# A nanobody against a Rufibacter lipocalin-like domain-containing protein

Target sequence: MLKKSYLLTILAAFVLVFTSCDKDKDKDGEVTPRIDVSQLEKNEWKVTGHIVTATGQEDYDAIEEDYGGDIFASFDGEGEYYLTTESNGSSEFDGSYDVKDEKITWDFPLSIMGQLKGEEESTYTIDKLDKNTFKIVSTATINKVKVTETITFSAE

Starting nanobody, numbered sequentially along the chain: QVQLVESGGGLVQAGGSLRLSCAASGFTVSTAAMAWYRQAPGKEREWVAAISRRGGRTRYADSVKGRFTISRDNAKNTVYLQMNSLKPEDTAVYYCNVLYPAGPYRLVEYWGQGTQVTVSA

Modelled complex:
């Protein structure tokens, strides 16, 4: 049985759809990328955190509530990613991604923000990407509630 | 409701050919990557072949490369496994598999019931 009650509560309060994009990344007039996007393709990544926060509600841990097991991701450096349910698993969900301006835009099927906004692709700010950790964050205001989705991946 | 139904198995002599079919319902095969697995008596289930969601990337286990071909017919909502140059070690129950979103936030593997392939020496 799917855990629908938490997400349905957010969706039921859903009256207006807003796209909340922060385009202000250049404060000192020179852009020096802090994120080495080539690291993304060097690892198999395990989803180790998937938290949704919403004003006035308890945090929602999607791994605890919804995941039926482990999820692993890999990125080919050419715009395609693959999800598996086992490390180096043979059954794959394949999709498309694009990394630009320290953001990833992808058709991630486990995106809670995409579900709440009714969008096939979701854009996340890359908060951290190094040899061990890949962390992405999306924030939007939905029905006057600030919603933040944070997804954390760890290198395998 | 996602369902997968395999057919086309049977008894064949070594060196022969069979084509397996996996008819899908509850989703469109062009929206999901699909795979074939097999399980021989006394062995664990093993992956055989896969075809990507977009159909341009096919993958095969080393033991079947050059002999087996996975393909898809979107109009019939069906995935195929063409098995040529069959060997006794190919004897197994063959399963169709899809890794598919169950609701908006979880991936689940779905399996067919399998079809028996028996290759006699």
């Amino acid at each position: 049985m799917l855990k629908k009650s938490y997400l349905l509560t957010i969706l039921a309060a859903f009256v207006l759809v807003f796209t909340s994009c922060d385009k202000d990344k250049d404060k000192d007039g020179e852009v020096t990328p802090r994120i080495d996007v080539s690291q993304l393709e060097k690892n198999e990544w395990k989803v180790t955190g998937h938290i949704v926060t919403a004003t006035g509600q308890e945090d929602y841990d999607a791994i605890e509530e919804d995941y039926g097991g482990d999820i692993f991701a890999s990125f080919d450096g050419e715009g395609e990613y693959y999800l598996t349910t086992e490390s180096n698993g043979s059954s794959e969900f394949d999709g498309s991604y694009d990394v630009k301006d320290e953001k990833i835009t992808w058709d991630f099927p486990l995106s809670i923000m995409g579900q709440l906004k009714g969008e096939e692709e979701s854009t996340y700010t890359i908060d951290k990407l190094d040899k061990n950790t890949f962390k992405i964050v999306s924030t939007a205001t939905i029905n006057k509630v600030k919603v933040t989705e944070t997804i954390t991946f760890s290198a395998e | 409701q996602v369902q997968l139904v395999e057919s086309g198995g049977g008894l064949v002599q070594a060196g022969g050919s069979l084509r397996l079919s996996c008819a899908a319902s509850g989703f469109t095969v062009s929206t999901a990557a699909m795979a074939w697995y097999r399980q021989a008596p006394g062995k664990e289930r093993e992956w055989v072949a896969a075809i990507s969601r977009r159909g341009g990337r096919t993958r095969y286990a080393d033991s079947v490369k050059g002999r087996f071909t996975i393909s898809r017919d979107n109009a019939k909502n069906t995935v195929y496994l063409q098995m040529n140059s069959l060997k006794p070690e190919d004897t197994a129950v063959y399963y169709c598999n899809v890794l598919y979103p169950a609701g908006p936030y979880r991936l689940v593997e779905y399996w067919g019931q399998g079809t028996q392939v028996t290759v006699s020496a």

All structures and outcomes described here were computed, and none was measured.

## Around the target's Ser90–Glu92 loop

In the first step, the binder bearing A50Q in CDR2 and P104T in CDR3 was predicted to underperform the baseline, then the starting design. Neither original residue had a steady contact. Gln50 now packed against the target's Glu92, and the Thr104 backbone hydrogen-bonded to target Gln115. However, the binder lost the salt bridge from its Arg54 to Glu80 and the hydrogen bond from its Arg59 to the Ser90 backbone, which may have outweighed the gains.

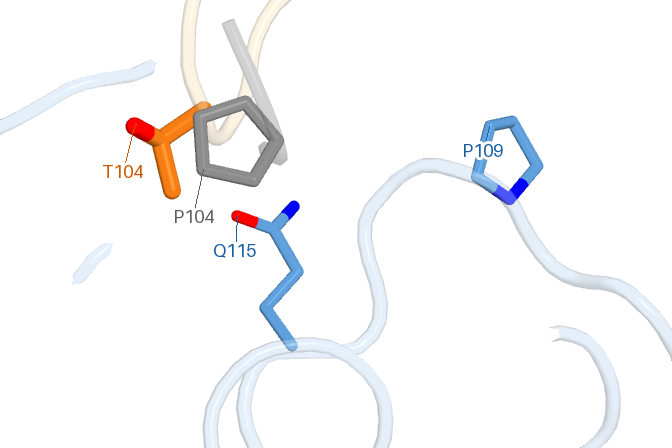
P104T near target Pro109 and Gln115, with the old side chain gray, the new one orange and target residues blue. Dashes in these pictures mark polar contacts in a single prediction; the text follows the consensus of the predictions, so the two can differ.

With R59S and G103L present, the binder's predicted hold loosened greatly, and no reliable pose emerged. Besides bonding to Ser90, the binder's Arg59 had formed a salt bridge with target Glu92, and serine has neither the reach nor the charge for that. Gly103 had no steady contact, but leucine there could have constrained CDR3.

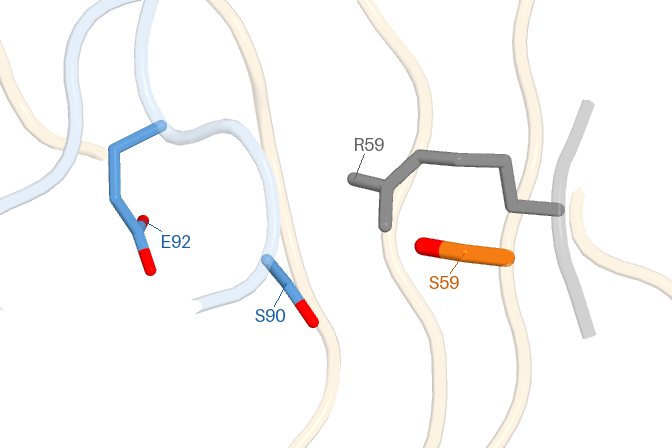
R59S with target Ser90 and Glu92.

Next came A35P and L99W, and the prediction against the baseline was far worse, again without a trustworthy pose. The binder's Ala35 in CDR1 had only grazed target Ser91, while its Leu99 in CDR3 had packed on Thr85, Ser91 and Glu92. Tryptophan may have fitted that spot poorly, or proline, which lacks a backbone NH, may have disturbed the nanobody's fold.

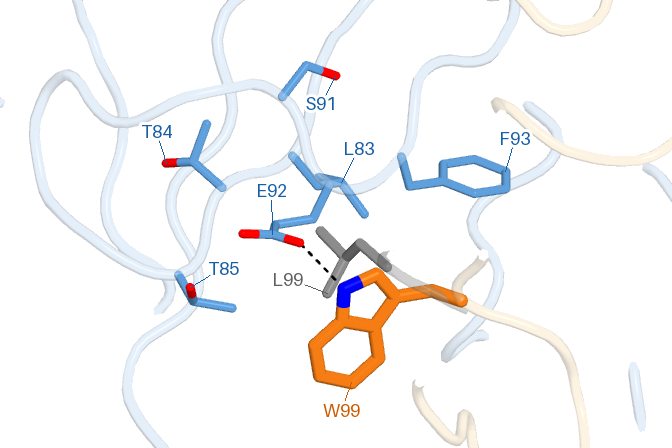
L99W with target Thr85, Ser91, Glu92 and Phe93.

The binder bearing A50G and R57K was predicted to fall far short of the baseline and could not be placed with confidence. Its Arg57 had lain against target Tyr82 and paired with Glu92. Lysine keeps the charge but lacks the flat guanidinium group that suits an aromatic neighbor. Ala50 had no steady contact, though glycine might have loosened the start of CDR2.

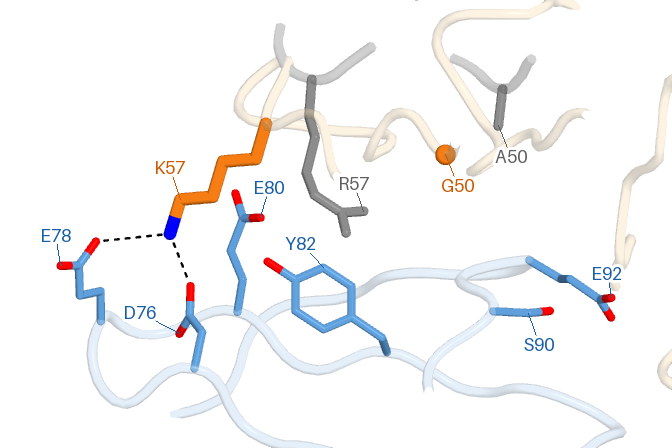
R57K and A50G near target Glu80, Tyr82 and Glu92.

## CDR3 and the target's helices

Once P104G and Y105M were introduced, the predicted hold tightened. The binder's Tyr105 had packed on target Leu7 and Asp66. Met105 kept Asp66 and reached Tyr67, Leu110 and Ile112, a largely hydrophobic patch well suited to a flexible, nonpolar side chain. Gly104 only brushed Leu110 and Gln115, but removing the proline ring may have helped the loop settle. Although the binder's Leu107 lost its packing on Phe93, the pair became the new baseline.

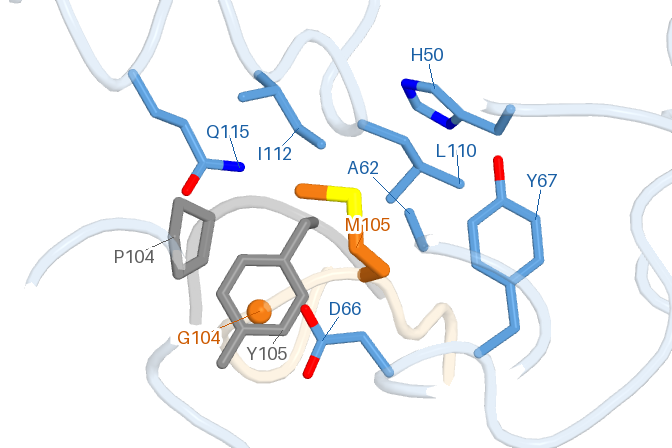
Y105M and P104G among target Asp66, Tyr67, Leu110, Ile112 and Gln115.

## CDR2 and the acidic strands

S52R and G55R were then set against this baseline, and the prediction was better. The binder's Ser52 had scarcely touched target Asp94. Arg52 packed on Asp94 and Tyr82, hydrogen-bonded to Tyr82 and formed a salt bridge with Glu92, effectively taking over the partners that the binder's Arg57 gave up. Position 55 went from no steady contact to a glancing one with Glu80. A long, positive side chain suits this acidic surface, and the contacts suggested that Arg52 mattered more. Both mutations were carried forward.

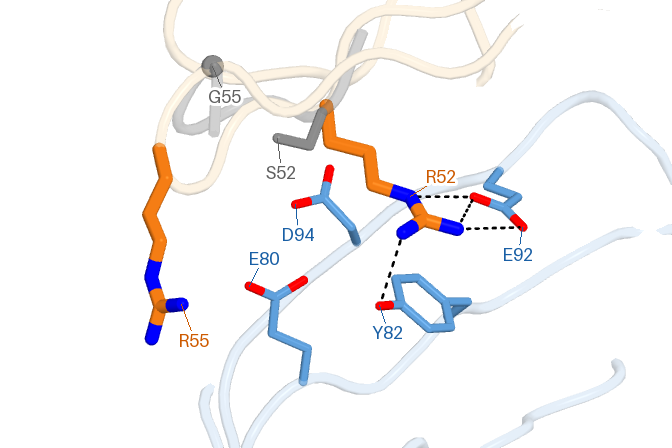
S52R and G55R with target Glu80, Tyr82, Glu92 and Asp94.

The binder bearing R54K and Y100L was predicted to outperform that baseline and replaced it. Its Arg54 had packed on target Glu80, Gly95 and Ser96, with a salt bridge to Glu80 and a backbone hydrogen bond to Asp94. Lys54 kept only the Glu80 packing and made a hydrogen bond to Ser96. Position 100 had no steady contact before or after. Elsewhere, the binder's Arg57 found a salt bridge with Glu78, while CDR3 shed some packing. These contacts did not clearly explain the gain.

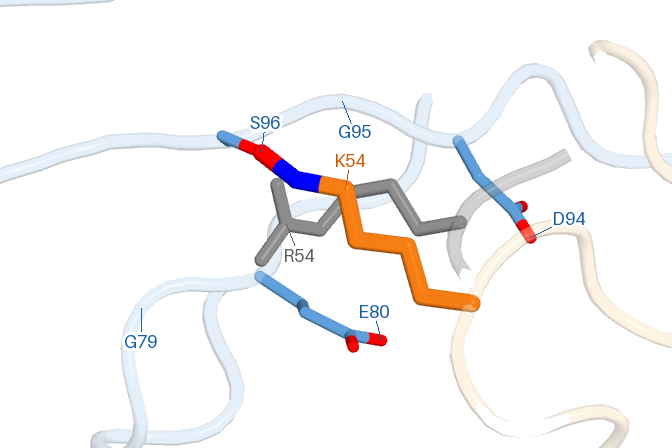
R54K with target Glu80, Asp94, Gly95 and Ser96.

With A33M and K54T in place, the predicted hold weakened greatly. The binder's Ala33 had just touched target Glu92 and Asp94, whereas Met33 packed on Glu92. Thr54 traded the Ser96 bond for hydrogen bonds to Glu80 and Asp94. This looked reasonable locally, but it removed a positive charge from beside acidic residues. Binder Arg59 also lost its bond to Ser90, and binder Gly104 lost a backbone bond it had by then formed to Gln115.

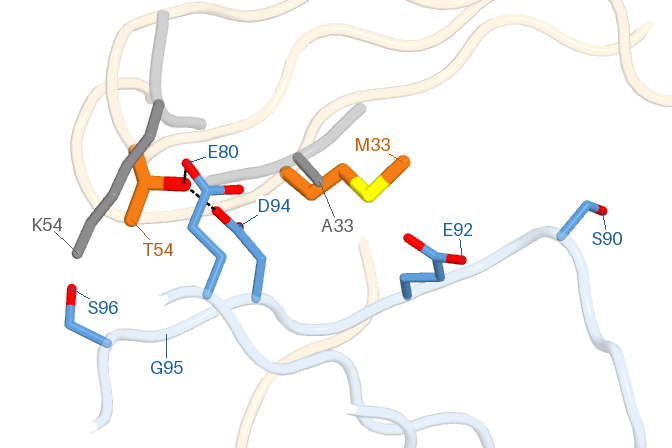
K54T and A33M near target Glu80, Glu92, Asp94 and Ser96.

## Both loops around Ser91–Phe93

For R55W and L99F, the predicted verdict against the baseline was far worse. The binder's Arg55 had skimmed target Asp76, Glu78 and Glu80; Trp55 skimmed only Glu80 and offered no complementary charge. Phe99 added Thr85 and Phe93 to leucine's packing on Ser91 and Glu92. Yet the bonds to Ser90 and Gln115 again disappeared, along with the binder's Lys54 packing on Glu80, so the larger ring may have shifted the binder.

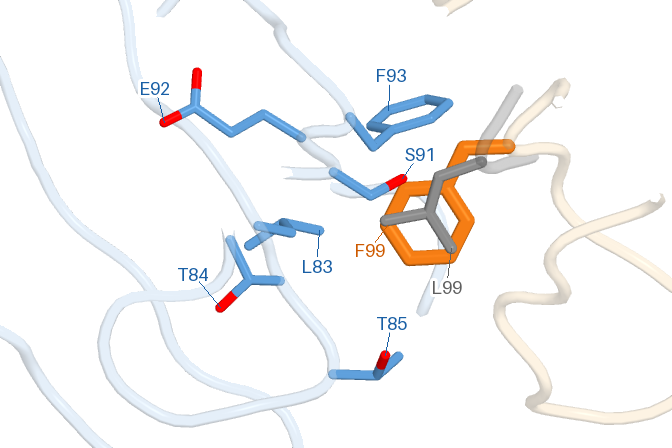
L99F with target Thr85, Ser91, Glu92 and Phe93.

The binder bearing L99S and G103Q was predicted to do far worse than the baseline, with no dependable pose. Serine would probably have been too small to replace leucine's packing on target Ser91 and Glu92. The binder's Gly103 had no steady partner, so any cost there would more likely have come from loop shape or crowding.

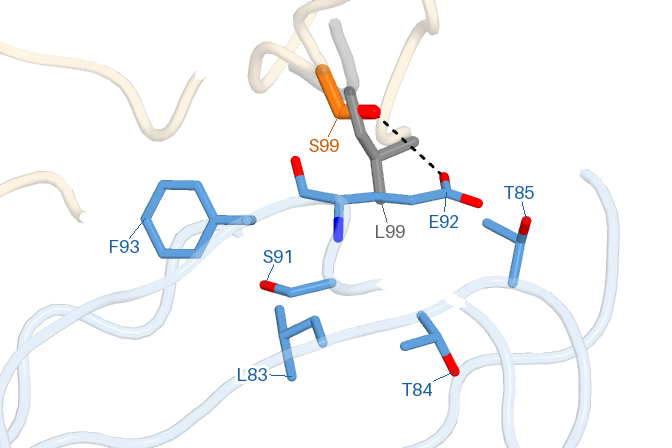
L99S with target Thr85, Ser91, Glu92 and Phe93.

Given R59T and P101G, the predicted hold slackened severely, and the pose was again uncertain. Threonine, like serine earlier, could hardly reproduce the links from the binder's Arg59 to target Ser90 and Glu92. Glycine also removed the Pro101 ring, which had packed on target Phe93 and Pro109 and presumably stiffened CDR3. Either loss could have been responsible.

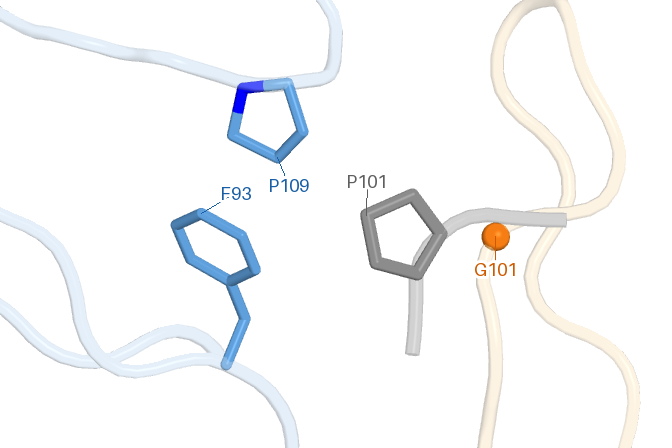
P101G with target Phe93 and Pro109.

## The CDR3 tip and the CDR2 arginines

G104D and L107A, compared with the baseline, gave a far worse prediction and no credible pose. The binder's Gly104 had bonded to target Gln115 through its backbone, and aspartate restricted that backbone while bringing negative charge to an acidic target. Its Leu107 had packed on target Ile71 and Leu83, hydrophobic strand residues that alanine would struggle to reach.

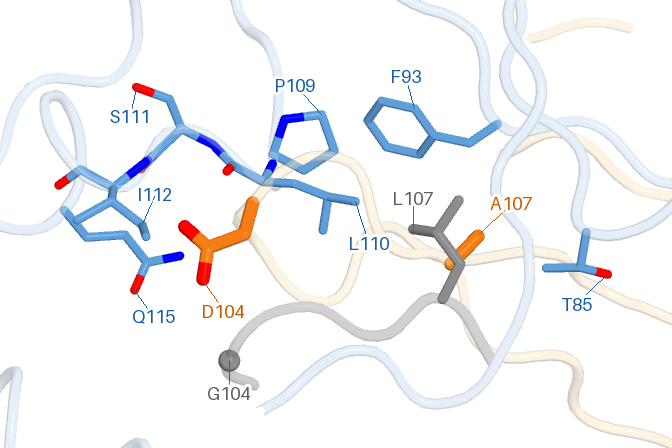
G104D and L107A, laid onto the earlier design's pose, near target Phe93, Leu110, Ile112 and Gln115.

The binder bearing R53N and M105W was predicted to underperform the baseline. Asn53 still hydrogen-bonded to target Asp94 but lost arginine's salt bridge with Asp107 and its packing on Gly95. Trp105 kept Asp66, Leu110 and Ile112, added Gln115 and a hydrogen bond to the Ser111 backbone, and gave up Ala62 and Tyr67. Even with new contacts from binder Arg55 to Glu78 and binder Leu107 to Phe93, the lost charge or the altered fit apparently cost more.

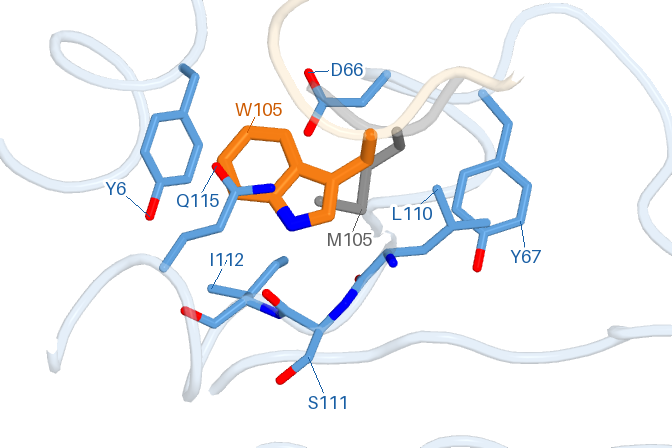
M105W with target Asp66, Tyr67, Leu110, Ser111, Ile112 and Gln115.

With R52S and G104P, both returns to starting residues, the predicted hold loosened sharply. The binder's Ser52 only grazed target Glu80 and Asp94, leaving arginine's bonds to Tyr82 and Glu92 unreplaced. Pro104 retained the backbone bond to Gln115 and added packing on target Lys4 and Leu7, so the more visible damage lay in CDR2, where Arg59 also lost Ser90.

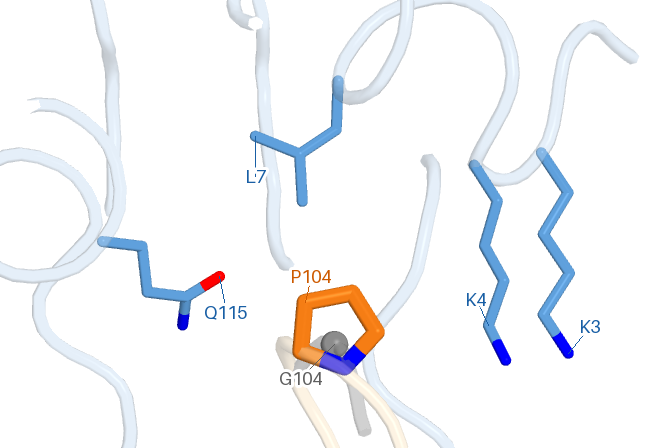
G104P with target Lys4, Leu7 and Gln115.

R52L and G103S were weighed against the baseline, and the prediction was far worse. The binder's Leu52 still packed on target Asp94 but could supply neither the hydrogen bond to Tyr82 nor the salt bridge to Glu92. Ser103 made only a faint contact with target Met1, where glycine had none that was steady. The binder's links to Glu78, the Ser90 backbone and Gln115 also broke. Together with the preceding step, this suggested that position 52 needed arginine's charge as well as its reach.

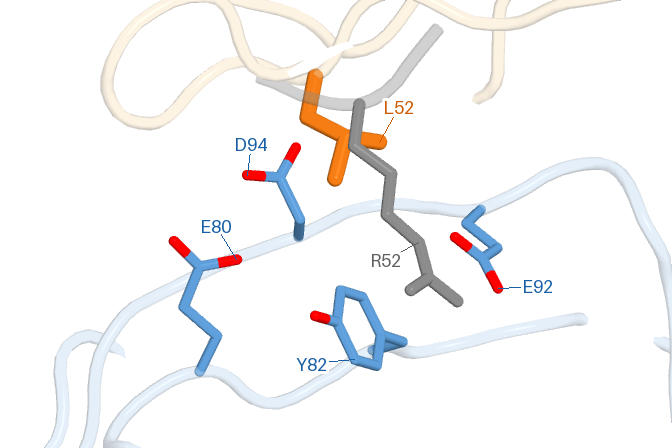
R52L with target Glu80, Tyr82, Glu92 and Asp94.

## What this target wants from a binder

The best design came from the seventh step and carried S52R, R54K, G55R, Y100L, P104G and Y105M. It was predicted to be far better than the start, with a confidently modelled interface.

Final sequence: QVQLVESGGGLVQAGGSLRLSCAASGFTVSTAAMAWYRQAPGKEREWVAAIRRKRGRTRYADSVKGRFTISRDNAKNTVYLQMNSLKPEDTAVYYCNVLLPAGGMRLVEYWGQGTQVTVSA

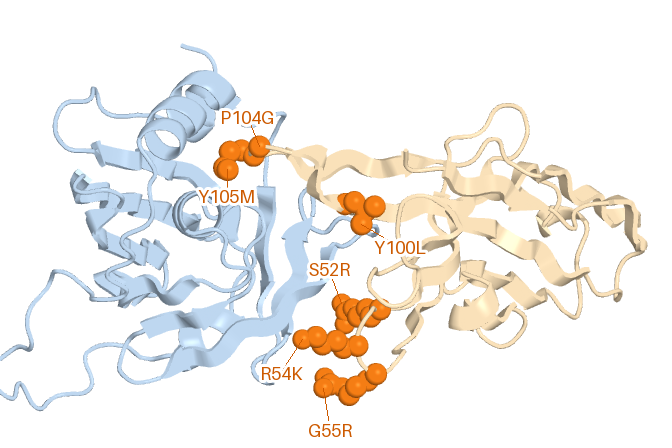
The final complex, with the target pale blue, the binder pale orange and side chains that differ from the start as orange spheres.

The predictions favored long, positive CDR2 side chains against the target's acidic face: Arg52 for Tyr82 and Glu92, Arg53 for Asp94 and Asp107, Lys54 beside Glu80 and Ser96, Arg57 for Glu78, and Arg59 for Ser90 and Glu92. Binder Tyr37, Asn97 and Glu109 hydrogen-bonded to target Ser91, and binder Trp47 packed on Ser90, though these positions were never varied.

In CDR3, they favored moderately sized nonpolar residues: Leu99 on target Ser91 and Glu92, Pro101 on Phe93 and Pro109, Met105 on the patch of Tyr67, Leu110 and Ile112, and Leu107 on Ile71 and Leu83. Glycines at binder positions 103 and 104 appeared to suit the loop.

Every mutation came paired with another, so individual effects remained inferences. With that caution, the predictions argued against removing CDR2's positive charges, enlarging or shrinking Leu99, adding a side chain at 103, or gaining local contacts at the expense of the bond between binder Arg59 and target Ser90.